The target was a nucleotidyltransferase protein from Thermaceae, possibly a single domain of it.

Target sequence: MEYPELAPVLEAILKTVPAQKVILFGSRARGEARPESDYDLLVVVPPEYKTMRVWKDLYLAVSKAKRGFSLDLLLATAEDLEKYRDAWATLYPKVLREGRVLYAP

Starting minibinder sequence: MKYKVKAYDFKGLIGEFEIDSLREISKALDEQLDKHGISAVMFSVEDEKGNKPLFPIARLRKN

In silico complex, binder last:
């Protein structure tokens, strides 16, 4: 595992939602991170899982995962990535250009 | 006025406000964490057409 510190977070995600991908982006993915930098993760799920109920379950599960770092967590569908692929005011182009896939079934 | 933001903690809604650009989201996440003295916050973000381009997004500080 390239990012062993993420293992508890990844476990929480995978136990909670049928993730199609988990993608690291931001400074950690670019190799520009400092020791105190946040981790930025995007979880790709089927569209029926993009609900407030599922998100609250995911948020709670990840909040309990032991971590020595701050985390940004996004939930999206494959359609979101395509729809916003050129919307440079959003995070999606950054994910697509620099994202590193940490999990794919 | 371009985006409506609803902020939540584990108990429910803790704030509603508007932002002009999604580039403001990172600063807004930190402001809500600091303002409410909490270590985790979740945003629902809706544009003027009802689309939710960043729903959901959360920031969770280290534990």
């Amino acid at each position: 595992m390239e990012y062993p510190e993420l293992a508890p977070v990844l476990e929480a995600i995978l136990k909670t939602v049928p993730a199609q991908k988990v993608i690291l982006f931001g400074s950690r993915a670019r190799g520009e991170a400092r020791p105190e930098s946040d981790y930025d993760l995007l979880v790709v799920v089927p569209p029926e899982y993009k609900t407030m109920r599922v998100w609250k379950d995911l948020y709670l599960a990840v909040s309990k995962a032991k971590r020595g770092f701050s985390l940004d967590l996004l939930l999206a569908t494959a359609e979101d990535l395509e729809k916003y692929r050129d919307a440079w005011a959003t995070l999606y182009p950054k994910v697509l250009r620099e994202g590193r896939v940490l999990y794919a079934p | 006025m371009k985006y409506k933001v609803k902020a939540y903690d584990f108990k429910g809604l803790i704030g509603e406000f508007e932002i002009d650009s999604l580039r403001e989201i990172s600063k807004a996440l930190d402001e809500q964490l600091d303002k409410h003295g909490i270590s985790a916050v979740m945003f629902s973000v809706e544009d003027e057409k009802g689309n939710k381009p960043l729903f959901p997004i959360a920031r969770l500080r280290k534990n």

All structures and binding outcomes here were predicted by computation, and none was measured.

The first design put valine in place of the binder's Tyr8 and tryptophan in place of Ala58. Put simply, the pair made the binder stick less tightly in the prediction than the starting baseline. Val8 lost tyrosine's contact with target Met52. Trp58 met the same target residues as alanine had, Trp55, Tyr59 and the Leu73 backbone, while nearby binder Pro56 let go of target Leu75. Lost packing or added bulk could have been responsible, and both swaps were dropped.

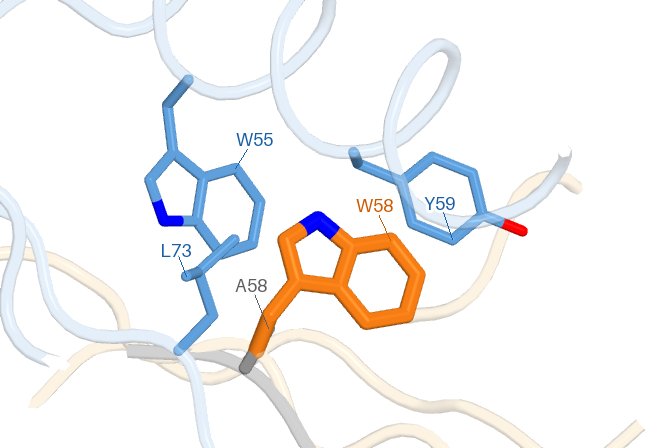
Tryptophan in place of Ala58 beside target Trp55, Tyr59 and Leu73, with the old side chain gray, the new one orange and target residues blue. These views use one predicted model apiece and draw its polar contacts as dashes; the discussion ignores those that don't recur across predictions.

With tyrosine in place of the binder's Arg59, the target was predicted to be engaged worse than by the baseline. Arginine, on the binder's fourth strand, had formed a salt bridge with target Asp72, whereas tyrosine rested against target Ser70. Losing that charge pair probably hurt, though binder Pro53 also came away from target Tyr84 and Tyr92. Arginine stayed.

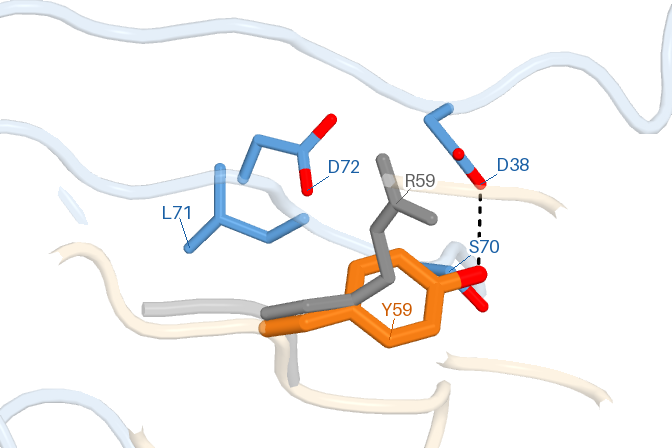
Tyrosine in place of Arg59, with target Asp38, Ser70, Leu71 and Asp72.

When isoleucine was introduced in place of the binder's Phe10, the computed verdict for binding was essentially no change. This loop residue still lay against target Tyr59 and Leu60, although it no longer reached Ser63. A smaller hydrophobic side chain apparently sufficed in this pose, but the baseline kept phenylalanine.

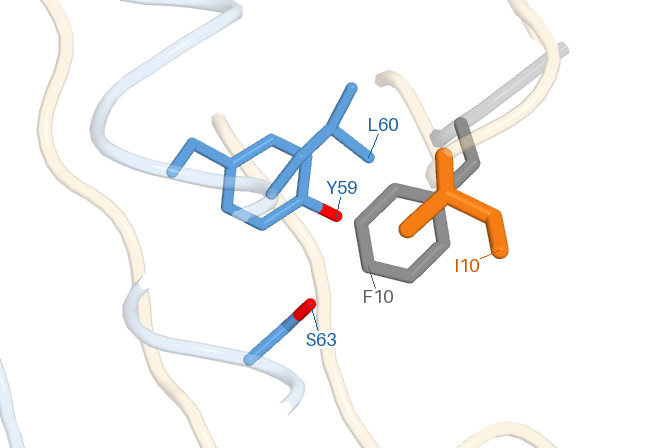
Isoleucine in place of Phe10, with target Tyr59, Leu60 and Ser63.

Following a swap to tyrosine in place of the binder's Phe10, the complex showed about the same predicted binding. The ring held on to target Tyr59 but left Leu60 and Ser63, suggesting that those contacts counted for little at this stage. The baseline was unchanged.

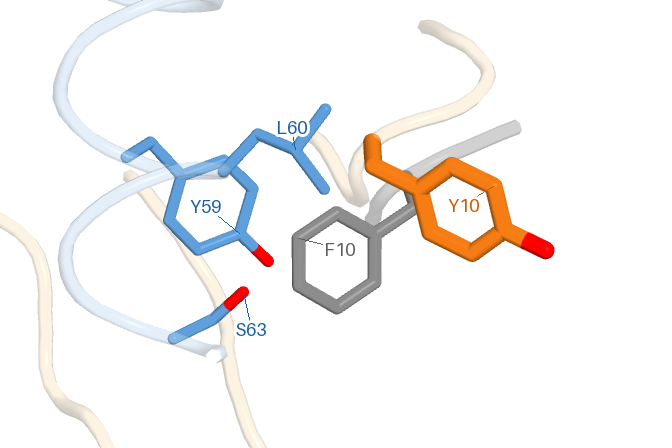
Tyrosine in place of Phe10, with target Tyr59, Leu60 and Ser63.

Arginine in place of the binder's Lys52 left it sticking much as before in the model. Both side chains are long and positive, and both only grazed target Lys50 and Tyr84, so the interface probably had little means of telling them apart. Lysine was retained.

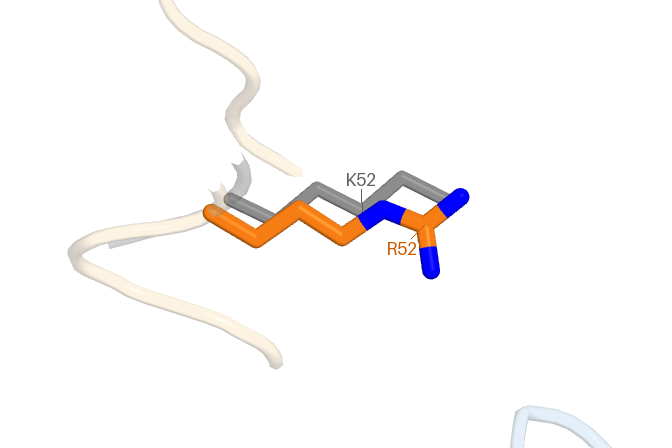
Arginine in place of Lys52, with no target residue close enough to be drawn.

With tyrosine in place of the binder's Ile57 and lysine in place of Arg61, the target was predicted to be engaged far better than by the baseline. Isoleucine, on the fourth strand, had touched only target Leu74. Tyrosine kept that contact and also lay against target Asp72 and hydrogen-bonded to it, a natural fit for a ring tipped with a hydroxyl. In the following loop, Lys61 made the same backbone hydrogen bond to target Arg67 as arginine had. The contacts pointed to tyrosine, but this design alone could not divide the credit. Both swaps entered the baseline.

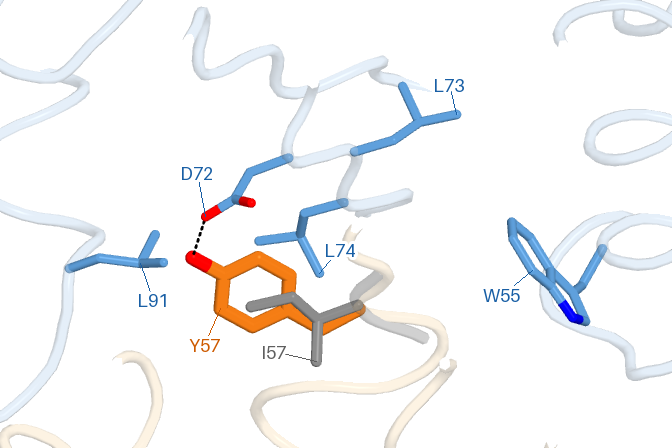
Tyrosine in place of Ile57, with target Trp55, Asp72, Leu73, Leu74 and Leu91.

When aspartate was introduced in place of the binder's Pro53, the computed verdict was improved binding. Proline, also on the fourth strand, had simply rested against target Tyr84. Aspartate preserved that packing, hydrogen-bonded to the same tyrosine and formed a salt bridge with target Lys83. These gains seemed to outweigh the like charge of target Asp80 close by, and Asp53 was carried forward.

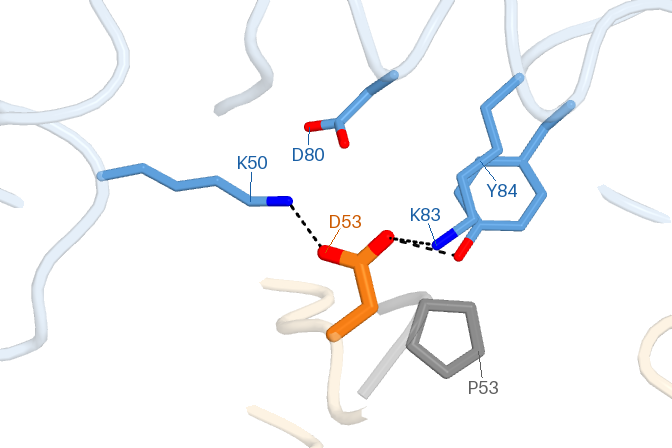
Aspartate in place of Pro53, with the old binder laid onto the new pose and target Lys50, Asp80, Lys83 and Tyr84 drawn.

Following a swap to glutamine in place of the binder's Leu29, the complex showed improved predicted binding. Neither residue made steady contact with the target, so direct contacts did not explain the gain. Binder Ile25, on the same helix, now touched target Thr90, which might reflect a small shift in how the helix sat. Gln29 joined the baseline.

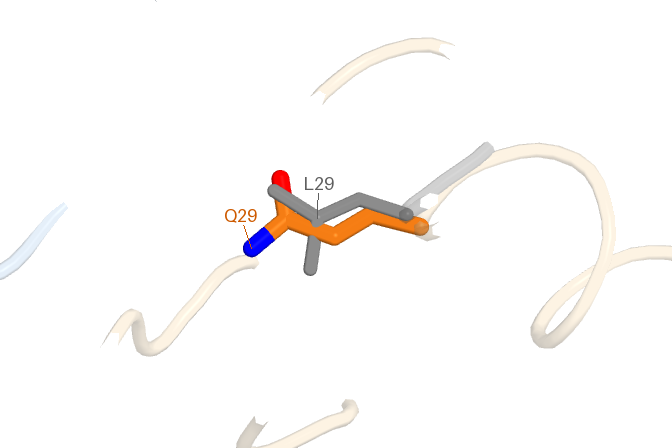
Glutamine in place of Leu29, with no target residue close enough to be drawn.

Tyrosine in place of the binder's Phe10, tried again on this baseline, made the binder stick less tightly in the prediction. Phenylalanine now lay among target Met52, Trp55, Lys56 and Tyr59, and tyrosine kept only Lys56. The hydroxyl tolerated earlier was probably harder to accommodate in this largely hydrophobic setting: the effect of a swap can depend on the rest of the design. Phenylalanine stayed.

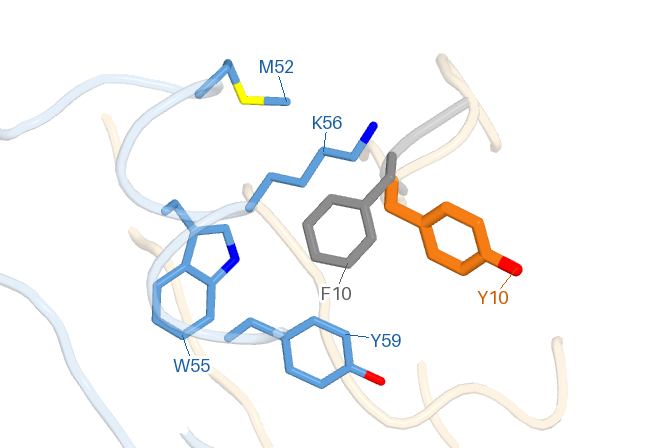
Tyrosine in place of Phe10, with target Met52, Trp55, Lys56 and Tyr59.

With phenylalanine in place of the binder's Tyr57, the target was predicted to be engaged far worse than by the baseline. This swap removed only the hydroxyl. The ring still touched target Leu74, but both the hydrogen bond and the packing with target Asp72 disappeared, and the binder's helix lost contact with target Ala89 and Thr90. A restored salt bridge from binder Arg59 to Asp72 did not compensate. The hydroxyl therefore appeared central to tyrosine's contribution, and Tyr57 was kept.

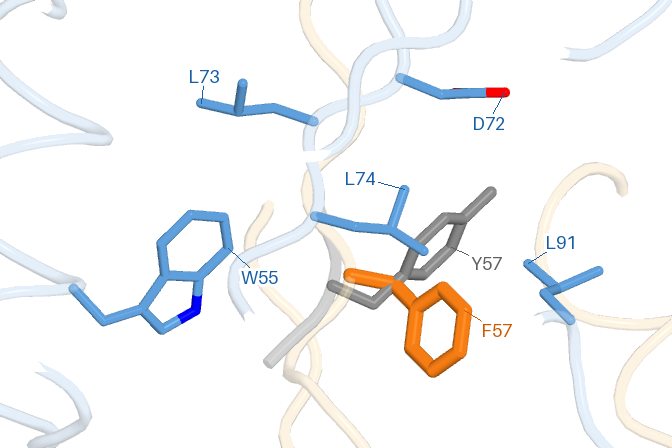
Phenylalanine in place of Tyr57, with target Trp55, Asp72, Leu73, Leu74 and Leu91.

When glutamate was introduced in place of the binder's Tyr57, the computed verdict was severely impaired binding. Glutamate still reached target Leu74, but it set a negative charge beside target Asp72, where tyrosine had offered a hydrogen bond. Repulsion and the loss of the ring probably both contributed. The baseline stood.

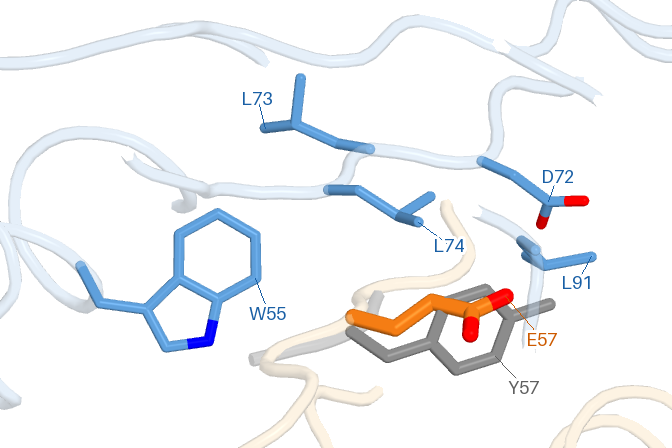
Glutamate in place of Tyr57, with target Trp55, Asp72, Leu73, Leu74 and Leu91.

Following swaps to tyrosine in place of the binder's Arg23 and tryptophan in place of Pro56, the complex showed impaired predicted binding. On the helix, Tyr23 touched target Trp88 and Ala89 just as arginine had. Trp56 kept proline's contacts with target Trp55 and Leu75 and spread onto Lys50, Thr51 and Met52, but binder Tyr8 and Phe10 both lost Met52. The large ring may have displaced useful packing, although the swaps were not tested separately. Neither was kept.

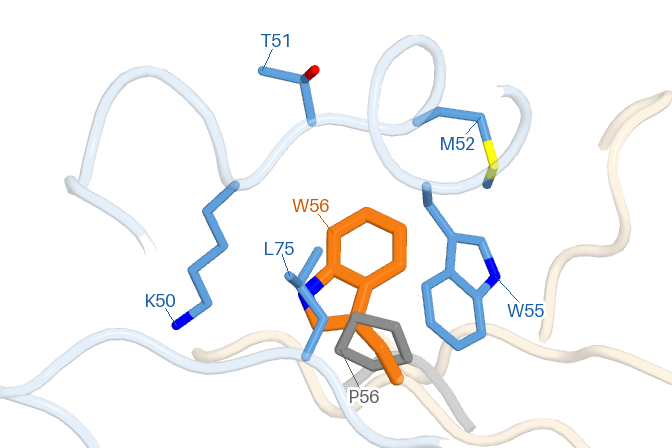
Tryptophan in place of Pro56, with target Lys50, Thr51, Met52, Trp55 and Leu75.

Glutamate in place of the binder's Asp53, together with tyrosine in place of its Leu60, made it stick less tightly in the model. Glu53 retained aspartate's salt bridges, by now with target Lys50 as well as Lys83, but lost the hydrogen bond to Tyr84. Tyr60 kept leucine's contacts, additionally reached target Arg67 and Leu73, and hydrogen-bonded to the backbone of target Tyr59. Meanwhile the binder's helix slipped from target Ala89 and Thr90. Either swap could have caused the decline, and both were dropped.

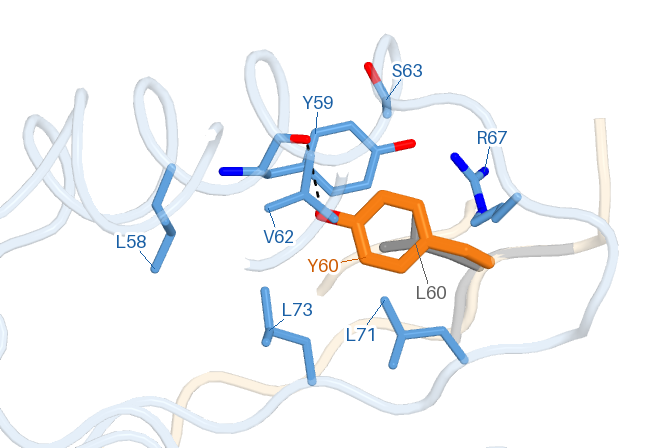
Tyrosine in place of Leu60, with target Leu58, Tyr59, Val62, Ser63, Arg67, Leu71 and Leu73.

With valine in place of the binder's Leu60, the target was predicted to be engaged far worse than by the baseline. Leucine had nestled among target Tyr59, Val62, Ser63 and Leu71. Valine preserved the backbone pairing with Leu71, but its side chain touched only target Ser63 and Arg67, and binder Phe10 left target Met52, Trp55 and Lys56. Valine was probably too short to fill this hydrophobic recess. Leucine remained.

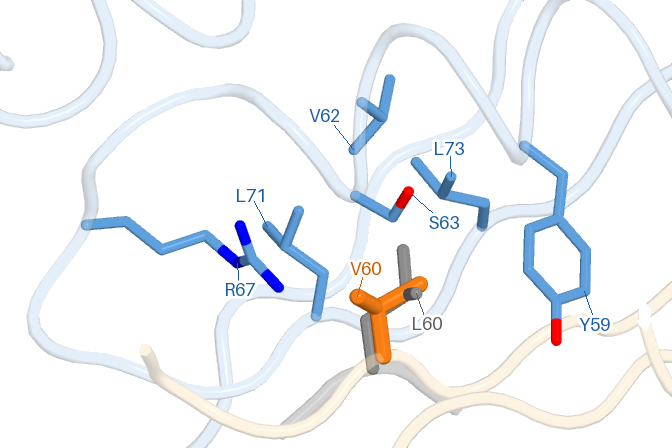
Valine in place of Leu60, with target Tyr59, Val62, Ser63, Arg67, Leu71 and Leu73.

When glutamine was introduced in place of the binder's terminal Asn63, the computed verdict for binding was little or no change. Asparagine's side chain had hydrogen-bonded to the backbone of target Ser63, Ala65 and Arg67. Glutamine gave up those bonds, lay against target Lys66 and Arg67, and kept the backbone pairing with Arg67. The side-chain bonds thus seemed replaceable, though the baseline retained asparagine.

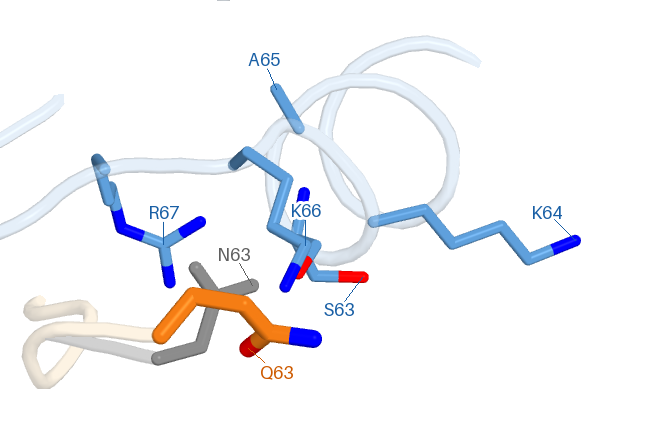
Glutamine in place of Asn63, with target Ser63, Lys64, Ala65, Lys66 and Arg67.

Following swaps to glutamate in place of the binder's Arg59 and aspartate in place of Asn63, the complex showed greatly impaired predicted binding. The model could not place this binder reliably, so its contacts could not be read. In the baseline, Arg59 only brushed target Leu71 and Asp72, while Asn63 bonded to the target's backbone. Glu59 might have been repelled by Asp72, and Asp63 would lack an amide to donate hydrogen bonds, but both ideas remained conjecture. The pair was discarded.

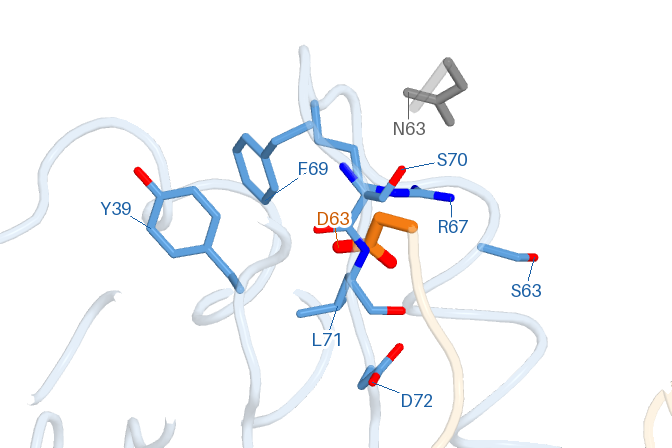
Aspartate in place of Asn63, with the variant laid onto the earlier design's pose and target Tyr39, Ser63, Arg67, Phe69, Ser70, Leu71 and Asp72 drawn.

Proline in place of the binder's Ser39, along with histidine in place of Tyr57, made it stick far less tightly in the prediction. Ser39, in a loop, had touched target Tyr59; proline did not, and neighboring binder Ala40 lost that contact too. His57 still hydrogen-bonded to target Asp72 and touched Leu74, but no longer packed against Asp72. Keeping the hydrogen bond was not enough here, though the fault could have lain with the smaller ring, the stiffened loop or both. Neither swap was adopted.

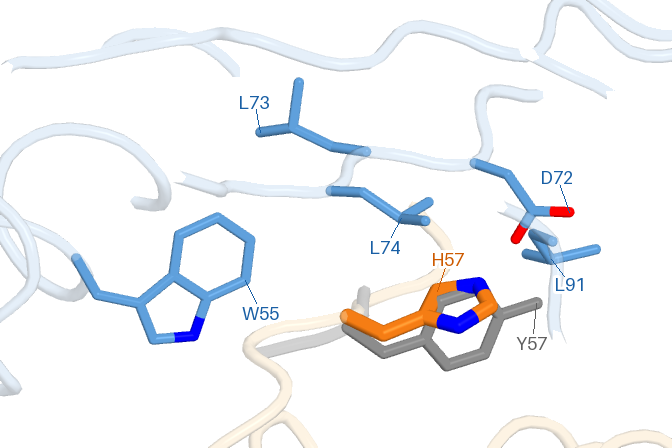
Histidine in place of Tyr57, with target Trp55, Asp72, Leu73, Leu74 and Leu91.

With histidine in place of the binder's Lys61, the target was predicted to be engaged about as well as by the baseline. Like arginine and lysine before it, histidine bonded to target Arg67 through its own backbone, which probably explained why the side chain mattered little. Lysine stayed.

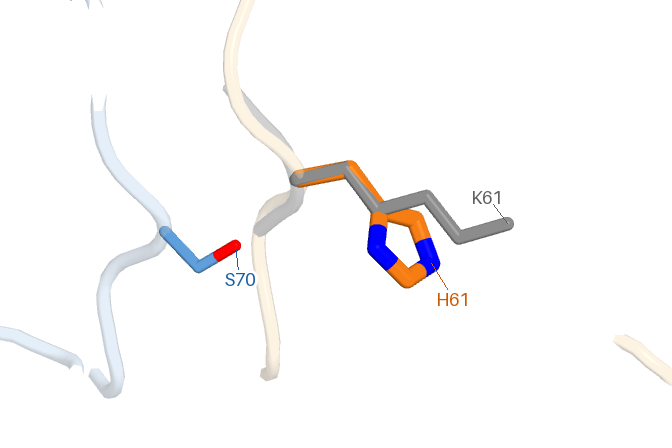
Histidine in place of Lys61, with target Ser70.

The best design overall carried Gln29, Asp53, Tyr57 and Lys61. It was predicted to bind far better than the starting minibinder, with a confidently modelled interface.

Final sequence: MKYKVKAYDFKGLIGEFEIDSLREISKAQDEQLDKHGISAVMFSVEDEKGNKDLFPYARLKKN

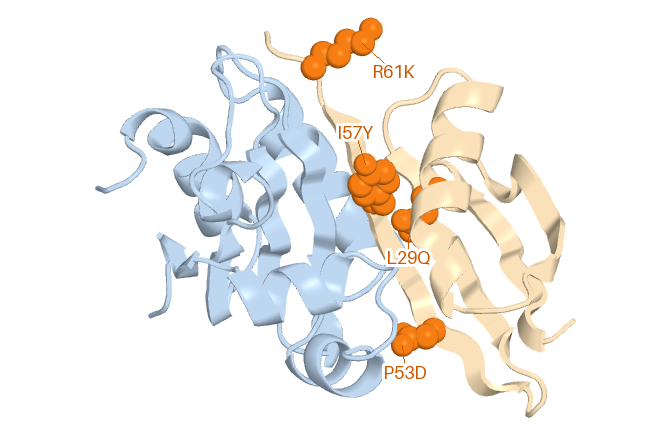
The whole final complex, with the target pale blue, the binder pale orange and the side chains that differ from the start as orange spheres.

The predictions favored a binder whose fourth strand paired with the target's backbone at Leu71 and Leu73, through binder Leu60 and Ala58. The clearest side-chain preferences lay on this strand. Position 57 called for tyrosine, with its ring against target Leu74 and its hydroxyl available to target Asp72. Position 60 favored leucine, long enough to reach target Tyr59, Val62 and Leu71. Position 53 suited aspartate, which met target Lys50, Lys83 and Tyr84. Away from the strand, the refined interface preferred phenylalanine at binder position 10, against the target helix bearing Met52, Trp55 and Tyr59. Glutamine at binder position 29 helped without steadily touching the target, while positions 52, 61 and 63 accepted the substitutes tried singly.

The predictions argued against removing the hydroxyl at binder position 57, putting a negative charge there beside target Asp72, shortening position 60, or adding a hydroxyl at position 10 once its ring was well packed. Tyrosine at binder position 59 also fared worse than arginine. Large aromatics at binder positions 56, 58 and 60, proline at 39 and acidic residues at 59 and 63 deserved caution, although each lost ground only alongside another swap.